# Mutations in a minibinder against an Oscillospiraceae spore coat protein

A phenylalanine projects from a helix of the target, a spore coat protein from an Oscillospiraceae bacterium. It belongs to a helical surface that mixes leucines and alanines with charged and amide side chains, and a 64-residue minibinder is modelled against that surface. All structures and changes in binding described here are computed, and none is measured.

Target sequence: MTLTQKEKSLLKDMKDAEKLCIQKYKNASDCAIDPQLKNLFSELSMAEQQHLSIFEKMEKGTVEQPQSGDGNQPEFTATYGKENTKDKQNDAFLCSDLLAAEKHASHLYDTCVFEFTDVNARQAINTIQKQEQNHGKSIYDYMNVNNMYS

Starting binder sequence: SYAIKAAKEELDQFKVILEIPKNEPDKAPPKIEYVLSMLEFLIEEYPQFAEEAKEVYEELKKLQ

Folding the sequences together gives this model.
Amino acid sequence: MTLTQKEKSLLKDMKDAEKLCIQKYKNASDCAIDPQLKNLFSELSMAEQQHLSIFEKMEKGTVEQPQSGDGNQPEFTATYGKENTKDKQNDAFLCSDLLAAEKHASHLYDTCVFEFTDVNARQAINTIQKQEQNHGKSIYDYMNVNNMYS
Amino acid sequence: SYAIKAAKEELDQFKVILEIPKNEPDKAPPKIEYVLSMLEFLIEEYPQFAEEAKEVYEELKKLQ
């Protein structure tokens, strides 16, 4: 695949967005208190690393489609009740920060998908955007089970 | 670019954390280690914000 200058610029933006998301999930995993949340953020960091690899290959002219993930499965048990403890506030902040990151990435990918000529590139970007929505759903489910939406 | 805008919004969000002790003294701040680690990343990866990020980093360290 031969890339236009605009496509090269958008790929740089998508790669940089993925690098930011990878770092946010790694650091959030380290700082989360609840082991379930540490594990979720660690898994999501690895998912974002797959996205970065796909964009790097795209820059080299190869379009790889994202692998199917586990998707959105409710798997969380409640760690926090209704009391707004320090640990709960810490983990809620991390969840909110990563939901915002998923929204920002999704906005970028929605724009980018309209700008590529290659149909396989469009499909890959669209699938990655869907996976970002699934990441957001997993965080949303964790927050719901833990009384973080009041 | 979009990534630059997202990094700037992140930095602005961390500046709000500096104001919690003044404006909301009863609210527990988030675990500062996460914010400090993200600021280190922003300093390395976004030179256009590095000086601003360093200032926020040093002020947040004073809260520890």

At the start, the binder's second helix supplies most of the interface. Its Y34 lies among target K24, N27, A28, C31, F93, L94 and D97, while M38 and F41 extend the contact toward target Q23 and L20. The binder's N-terminal residues reach target D13, D16, H104 and L108. Each design mutates the best one so far, called the incumbent, and is compared with it.

## Design 1: S37A

S37A is predicted to boost binding. In the binder's second helix, S37 touches target N27 and hydrogen-bonds to it. Alanine keeps the contact without the bond, and the backbone of binder Y2 gains a hydrogen bond to target D13. Alanine favors a helix more than serine does, which may outweigh the lost polar interaction. This design becomes the incumbent.

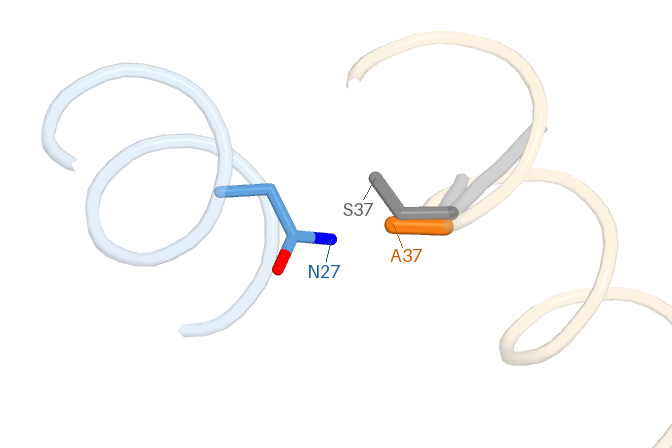
S37A beside target N27, with the old side chain in gray, the new one in orange and the target in blue. Dashes in these pictures mark polar contacts in a single prediction; some don't hold up in repeat predictions, and the text doesn't count them.

## Design 2: L39S

With L39S, the binder ranks lower. Neither leucine nor serine at this second-helix position has a persistent contact with the target, so the interface offers no explanation. A small polar residue may support the binder's own fold less well than leucine. L39 is retained.

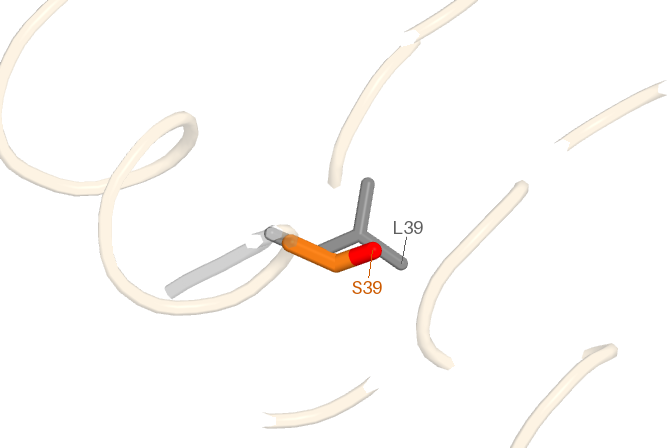
L39S, with no target residue near enough to draw.

## Design 3: P29A

P29A leaves predicted binding essentially unchanged. Position 29, early in the second helix, stays clear of the target with either residue. Its neighbors trade partners: binder P30 moves from target F93 to K86 and N90, and binder K31 reaches F93 but loses its backbone hydrogen bond to N90. These exchanges may roughly cancel, and the incumbent stands.

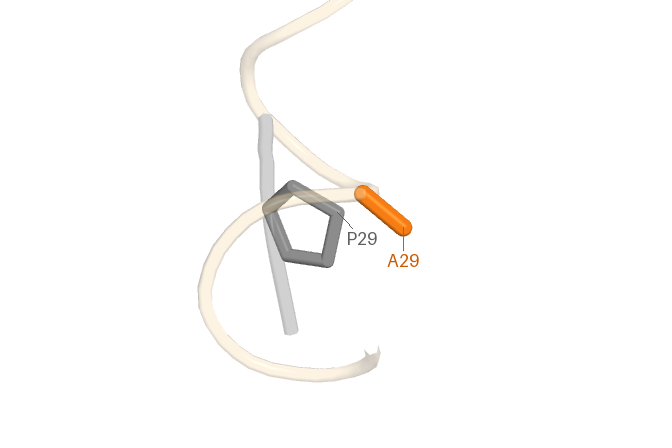
P29A, which has no target residue within drawing range.

## Design 4: S1M, I17L and F41I

Together, S1M, I17L and F41I underperform in silico. Binder M1 hydrogen-bonds to target D13 through its backbone, and L17 meets target F93 much as isoleucine does. At position 41, phenylalanine spans target L20 and Q23, whereas the shorter isoleucine reaches only Q23. Losing that hydrophobic contact is a plausible cost, although the three effects cannot be separated. None is kept.

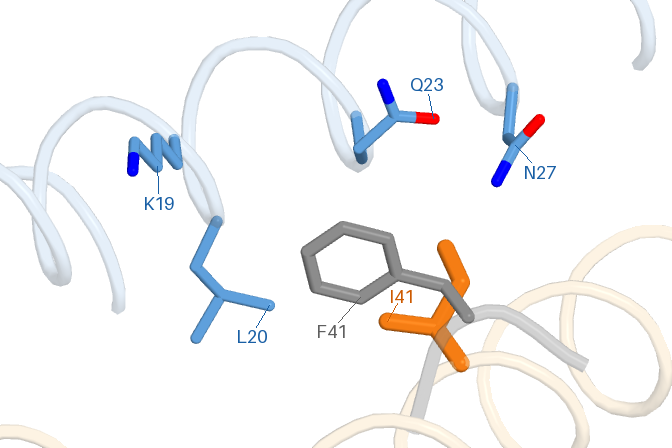
F41I with target K19, L20, Q23 and N27.

## Design 5: E10Y, K27M and P30L

The combination of E10Y, K27M and P30L is predicted to bind more weakly. In the first helix, E10 forms a salt bridge with target K24 but also sits near the like charge of D97. Tyrosine gives up the salt bridge, rests against both residues and hydrogen-bonds to D97. Binder M27 makes fuller contact with target Q89, while L30 meets N90 in place of F93. The backbone bond from binder K31 to target N90 also goes. No single cause is evident, and the set is dropped.

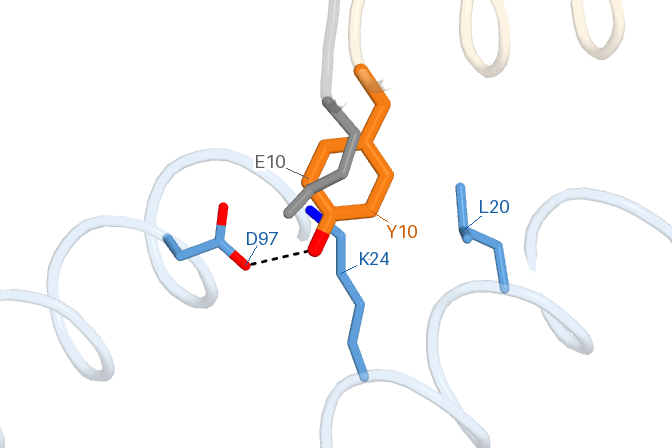
E10Y near target L20, K24 and D97.

## Design 6: F41L

F41L comes out behind in the prediction. Like isoleucine, leucine keeps target Q23 and loses L20. At the binder's N terminus, S1 and Y2 also lose their hydrogen bonds to target D13, and A3 leaves D16. Because this mutation is made alone, it suggests that hydrophobicity is not enough and that the reach of the flat ring helps to seat the binder. F41 stays.

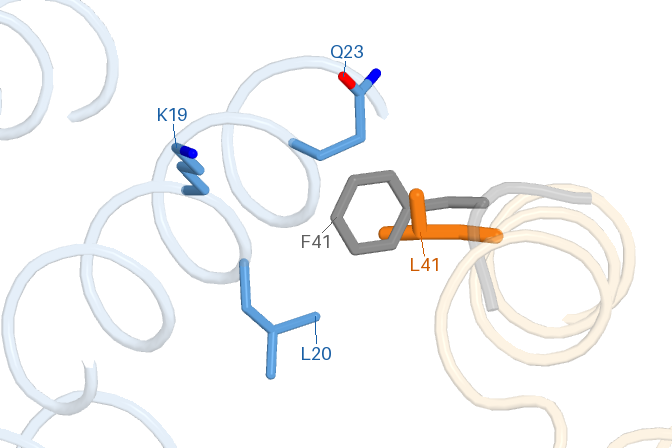
F41L alongside target K19, L20 and Q23.

## Design 7: S1D, E10L and M38F

S1D, E10L and M38F are jointly predicted to diminish binding sharply. The variant has no reliable placement on the target, so its contacts cannot be read. The mutations put an acid near target D13, remove the salt bridge to K24, and replace the flexible methionine lying across target Q23, K24 and N27 with a rigid ring. Any of these could contribute, and all are discarded.

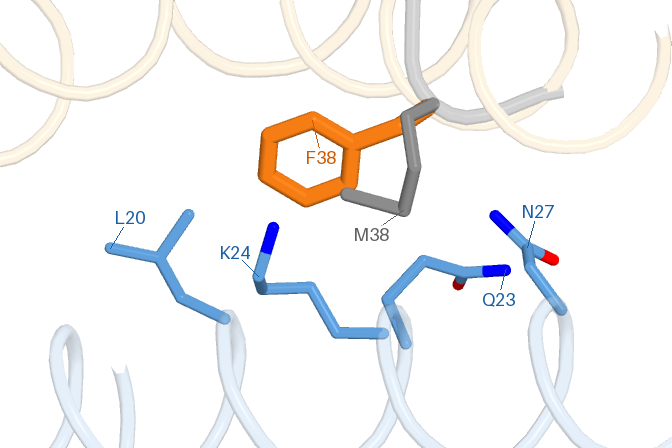
M38F with target L20, Q23, K24 and N27.

## Design 8: S1D

On its own, S1D ranks lower than the incumbent. Serine at the binder's N terminus hydrogen-bonds to target D13. Aspartate still does so through its backbone, but the backbone bond from binder Y2 disappears. A carboxylate is probably a poor neighbor for an acidic target residue. The serine remains.

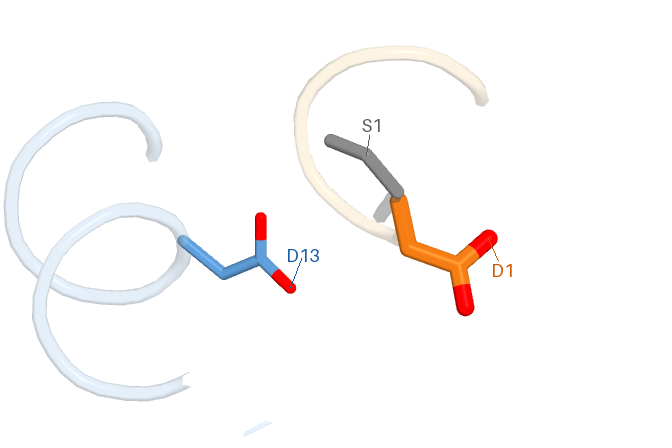
S1D next to target D13.

## Design 9: E10G, E33S and V35S

The design carrying E10G, E33S and V35S outperforms the incumbent in silico. G10 only grazes target K24 and D97, so both the salt bridge and the nearby like charge are gone. Binder S33 brushes target C31 as glutamate does, and S35 comes just within reach of F93. Elsewhere, binder A6 gains contact with target H104, and binder F14 with F93.

Smaller side chains and less negative charge may let the helices settle closer. However, E10Y and E10L also remove that charge and appear in losing combinations, and no mutation here is tested alone. All three are carried forward.

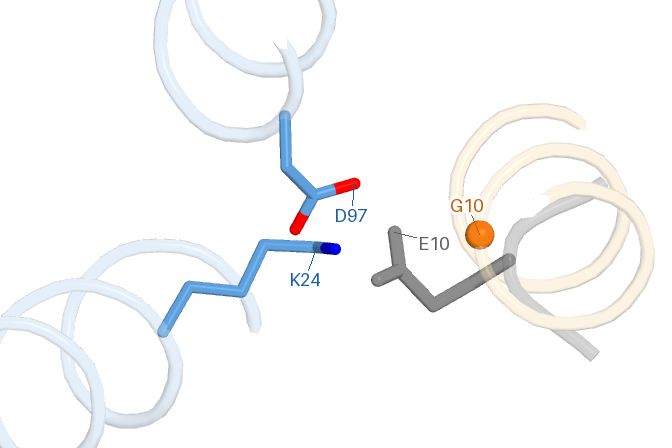
E10G opposite target K24 and D97.

## Design 10: F14W

F14W is predicted to bind much more weakly. In the first helix, F14 lies against target F93, whereas tryptophan only skims F93 and D97. Binder Y2 and A3 lose their backbone hydrogen bonds to target D13, and binder Y34 loses target K24. The larger ring probably fits poorly and displaces the binder, with effects extending to the N terminus. The incumbent keeps F14.

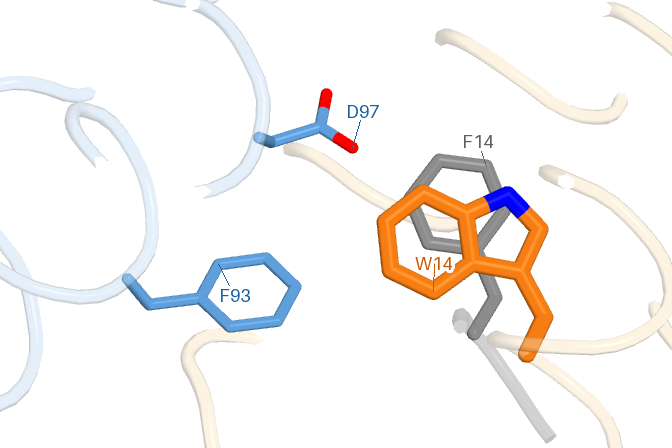
F14W with target F93 and D97.

## Design 11: P30E

P30E underperforms in silico. Near the start of the second helix, proline contacts target F93, while glutamate forms a salt bridge with target K86. The backbone bond from binder A28 to target Q89 is lost, as are the contacts of binder K31 with N90 and binder Y34 with K24. An exposed ion pair apparently does not repay these losses, and P30 is kept.

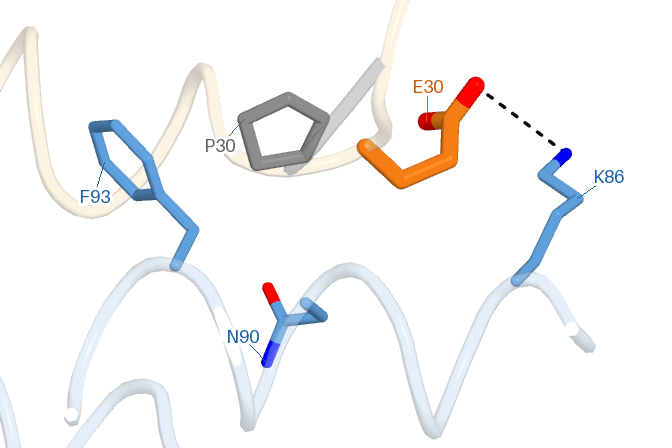
P30E among target K86, N90 and F93.

## Design 12: S1D

Made in the present incumbent, S1D comes out far behind in the prediction. The serine's hydrogen bond to target D13 gives way to a close approach of like charges, and binder Y2 and A3 both lose their backbone bonds to D13. This agrees with design 8 and supports the inference that an acid disturbs this N-terminal anchor. The mutation is rejected.

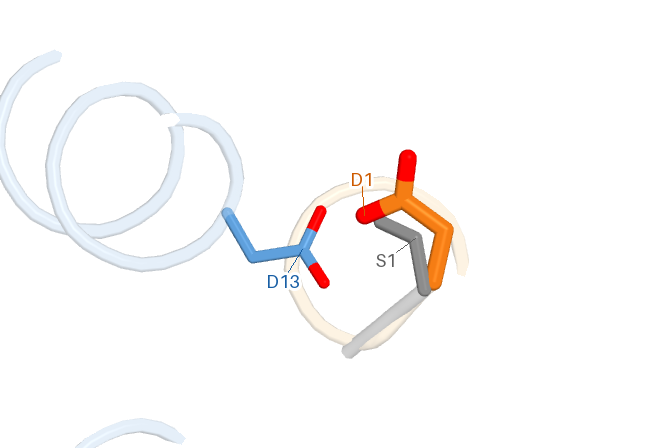
S1D and the neighboring target D13.

## Design 13: Y46F

Y46F is predicted to diminish binding. Y46 sits in a binder loop and makes glancing contact with target D16 and L20. Phenylalanine, which lacks the hydroxyl, retains only the faint contact with D16. So small a change in contacts does not clearly explain the result. Y46 is retained.

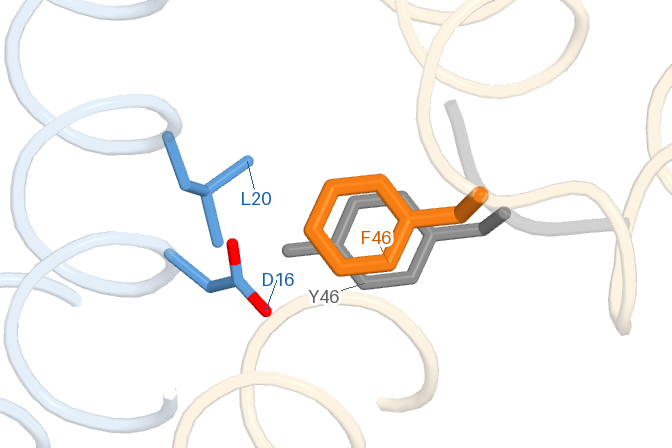
Y46F near target D16 and L20.

## Design 14: Y2R, Q13M and L42W

With Y2R, Q13M and L42W, the binder ranks far lower, and no dependable bound arrangement emerges. In the incumbent, Y2 lies against target H107 and L108 and hydrogen-bonds to H107 and D13. Binder Q13 contacts target F93, and binder L42 is at the fringe of target L20. Replacing the well-seated tyrosine with a flexible cation could be costly, as could the bulk of W42, but the cause is unresolved. The incumbent is unchanged.

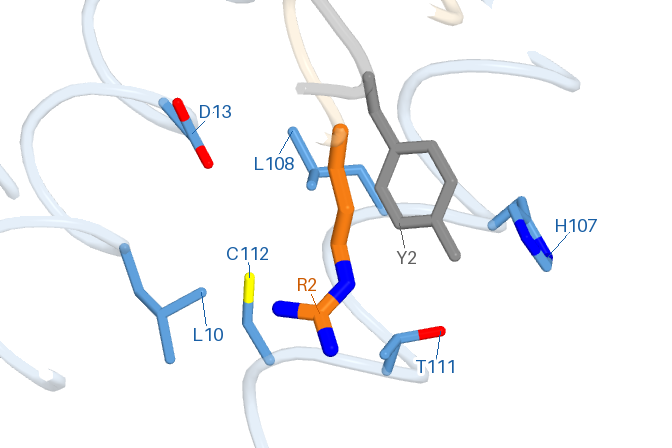
Y2R with target L10, D13, H107, L108, T111 and C112.

## Design 15: Y34K

Y34K alone is predicted to diminish binding severely, leaving the binder without a well-defined position. The tyrosine occupies the middle of the site, surrounded by target K24, N27, A28, C31, F93, L94 and D97, and hydrogen-bonds to D97. Lysine could in principle pair with D97, but it lacks the broad ring and would carry a charge into partly hydrophobic surroundings. Y34 stays.

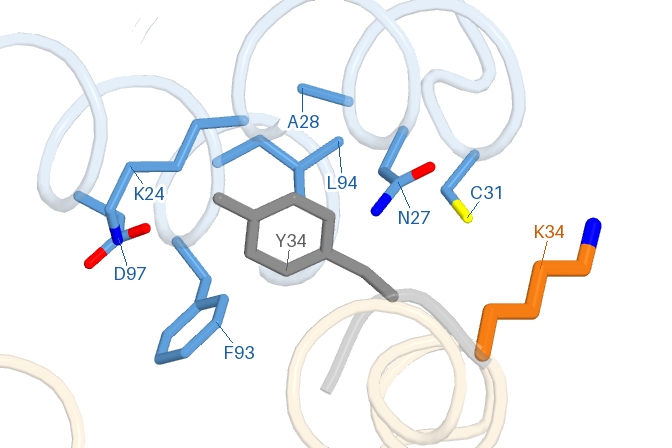
Y34K laid onto the earlier design's pose, with target K24, N27, A28, C31, F93, L94 and D97.

## Design 16: K27M, P29D and F41P

K27M, P29D and F41P together come out behind in the prediction. Binder M27 loses the lysine's slight contact with target Q89, and D29 brushes N90 instead of Q89. P41 keeps target Q23 but loses L20, echoing the isoleucine and leucine variants, and proline may also distort the helix. The backbone bonds from binder Y2 and A3 to target D13 disappear as well. The blame cannot be assigned to one mutation, and none is adopted.

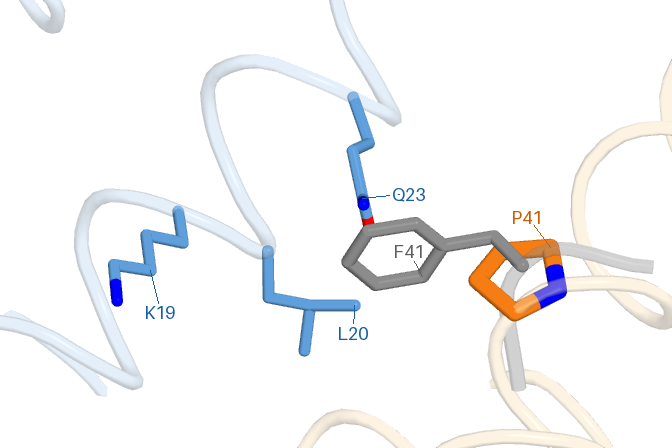
F41P facing target K19, L20 and Q23.

## Design 17: P29A

In the present incumbent, P29A is predicted to bind more tightly. Alanine gives up proline's marginal contact with target Q89, so the benefit is probably indirect. Binder D26 gains a salt bridge with target K86, and binder P30 reaches Q89, while binder Q13 and I17 leave target F93 and binder A28 leaves K86.

The start of the second helix seems to settle differently. The same mutation is neutral in design 3, which suggests that its value depends on the mutations adopted in design 9. This design becomes the incumbent.

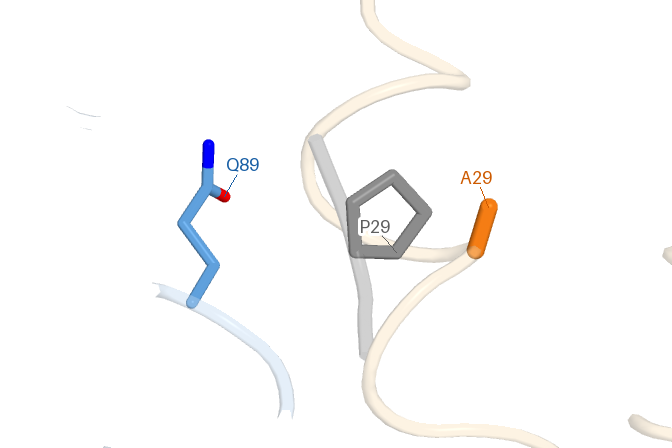
P29A near target Q89.

## Design 18: F14A, S35D and F41W

The set of F14A, S35D and F41W underperforms by a wide margin in silico, and its placement on the target is uncertain. F14A removes a ring that contacts target F93, S35D puts a charge near that same residue, and F41W enlarges the side chain over target L20 and Q23. Each is a plausible liability, but their shares are unknown. All are set aside.

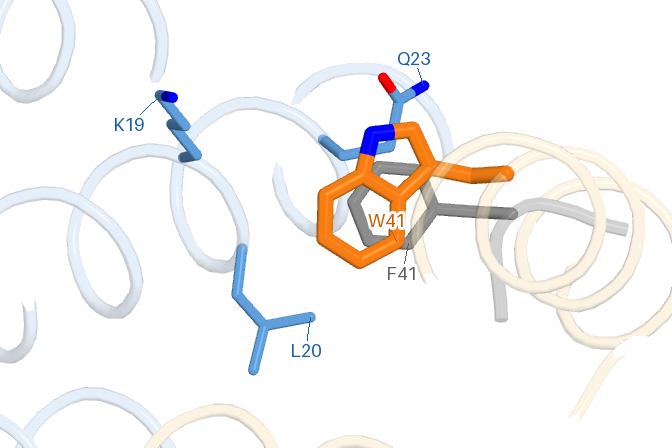
F41W with target K19, L20 and Q23.

## Design 19: D26E

D26E ranks about level with the incumbent. Binder D26 forms a salt bridge with target K86, whereas the longer glutamate loses it and only grazes Q89. This ion pair therefore seems dispensable, and is unlikely to be the whole explanation for design 17. D26 is kept.

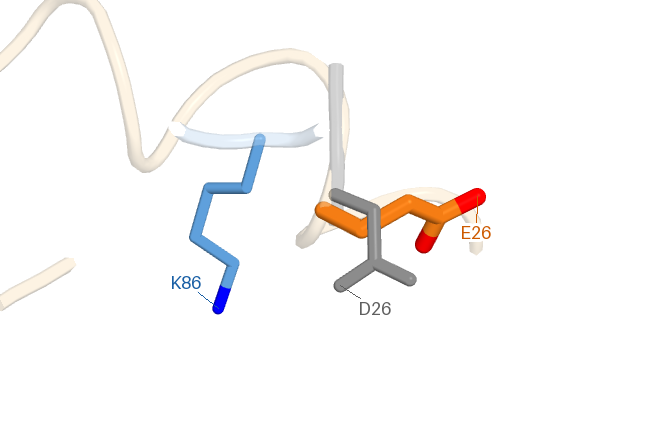
D26E beside target K86.

## The final design

Design 17 is the best overall and carries E10G, P29A, E33S, V35S and S37A. It is predicted to bind far more tightly than the starting binder, and its interface is modelled with confidence.

Final binder sequence: SYAIKAAKEGLDQFKVILEIPKNEPDKAAPKISYSLAMLEFLIEEYPQFAEEAKEVYEELKKLQ

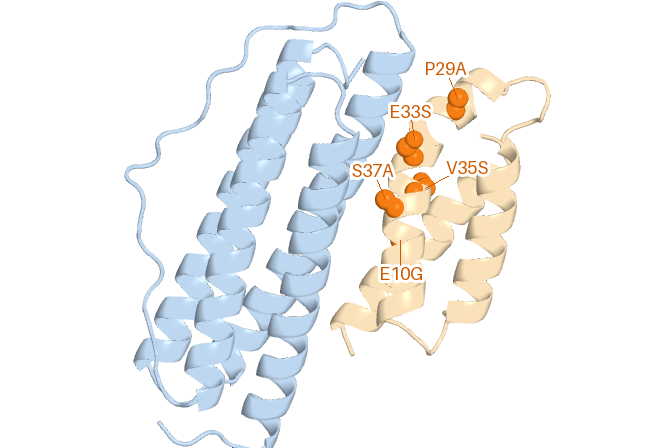
The final complex, with the target in pale blue, the binder in pale orange and the side chains that differ from the start as orange spheres.

## What the target wants from a binder

The predictions favor an interface carried by aromatic residues of particular sizes. Binder Y34 fills the central patch around target A28, C31, F93 and L94 and offers its hydroxyl to D97. Phenylalanine suits position 14, against target F93, and position 41, where it spans target L20 and Q23. Binder M38 lies between Y34 and F41, over target K24 and N27, although it is never varied alone.

At one end of the site, the predictions favor a neutral serine at binder position 1, with the backbones of Y2 and A3 bonded to target D13 and the Y2 ring against target A17, H104 and L108. At the other end, they favor P30 beside target K86, Q89 and N90, preceded in this background by A29. Alanine suits position 37, and small residues at 10, 33 and 35 are favored as a group.

The changes to avoid are an acid at position 1, tryptophan at 14, lysine at 34 and a shorter aliphatic side chain at 41. L39 and Y46 are also best retained, despite having little or no contact with the target. Salt bridges to target K24 or K86 appear to matter less than keeping the aromatic residues and the N terminus well seated.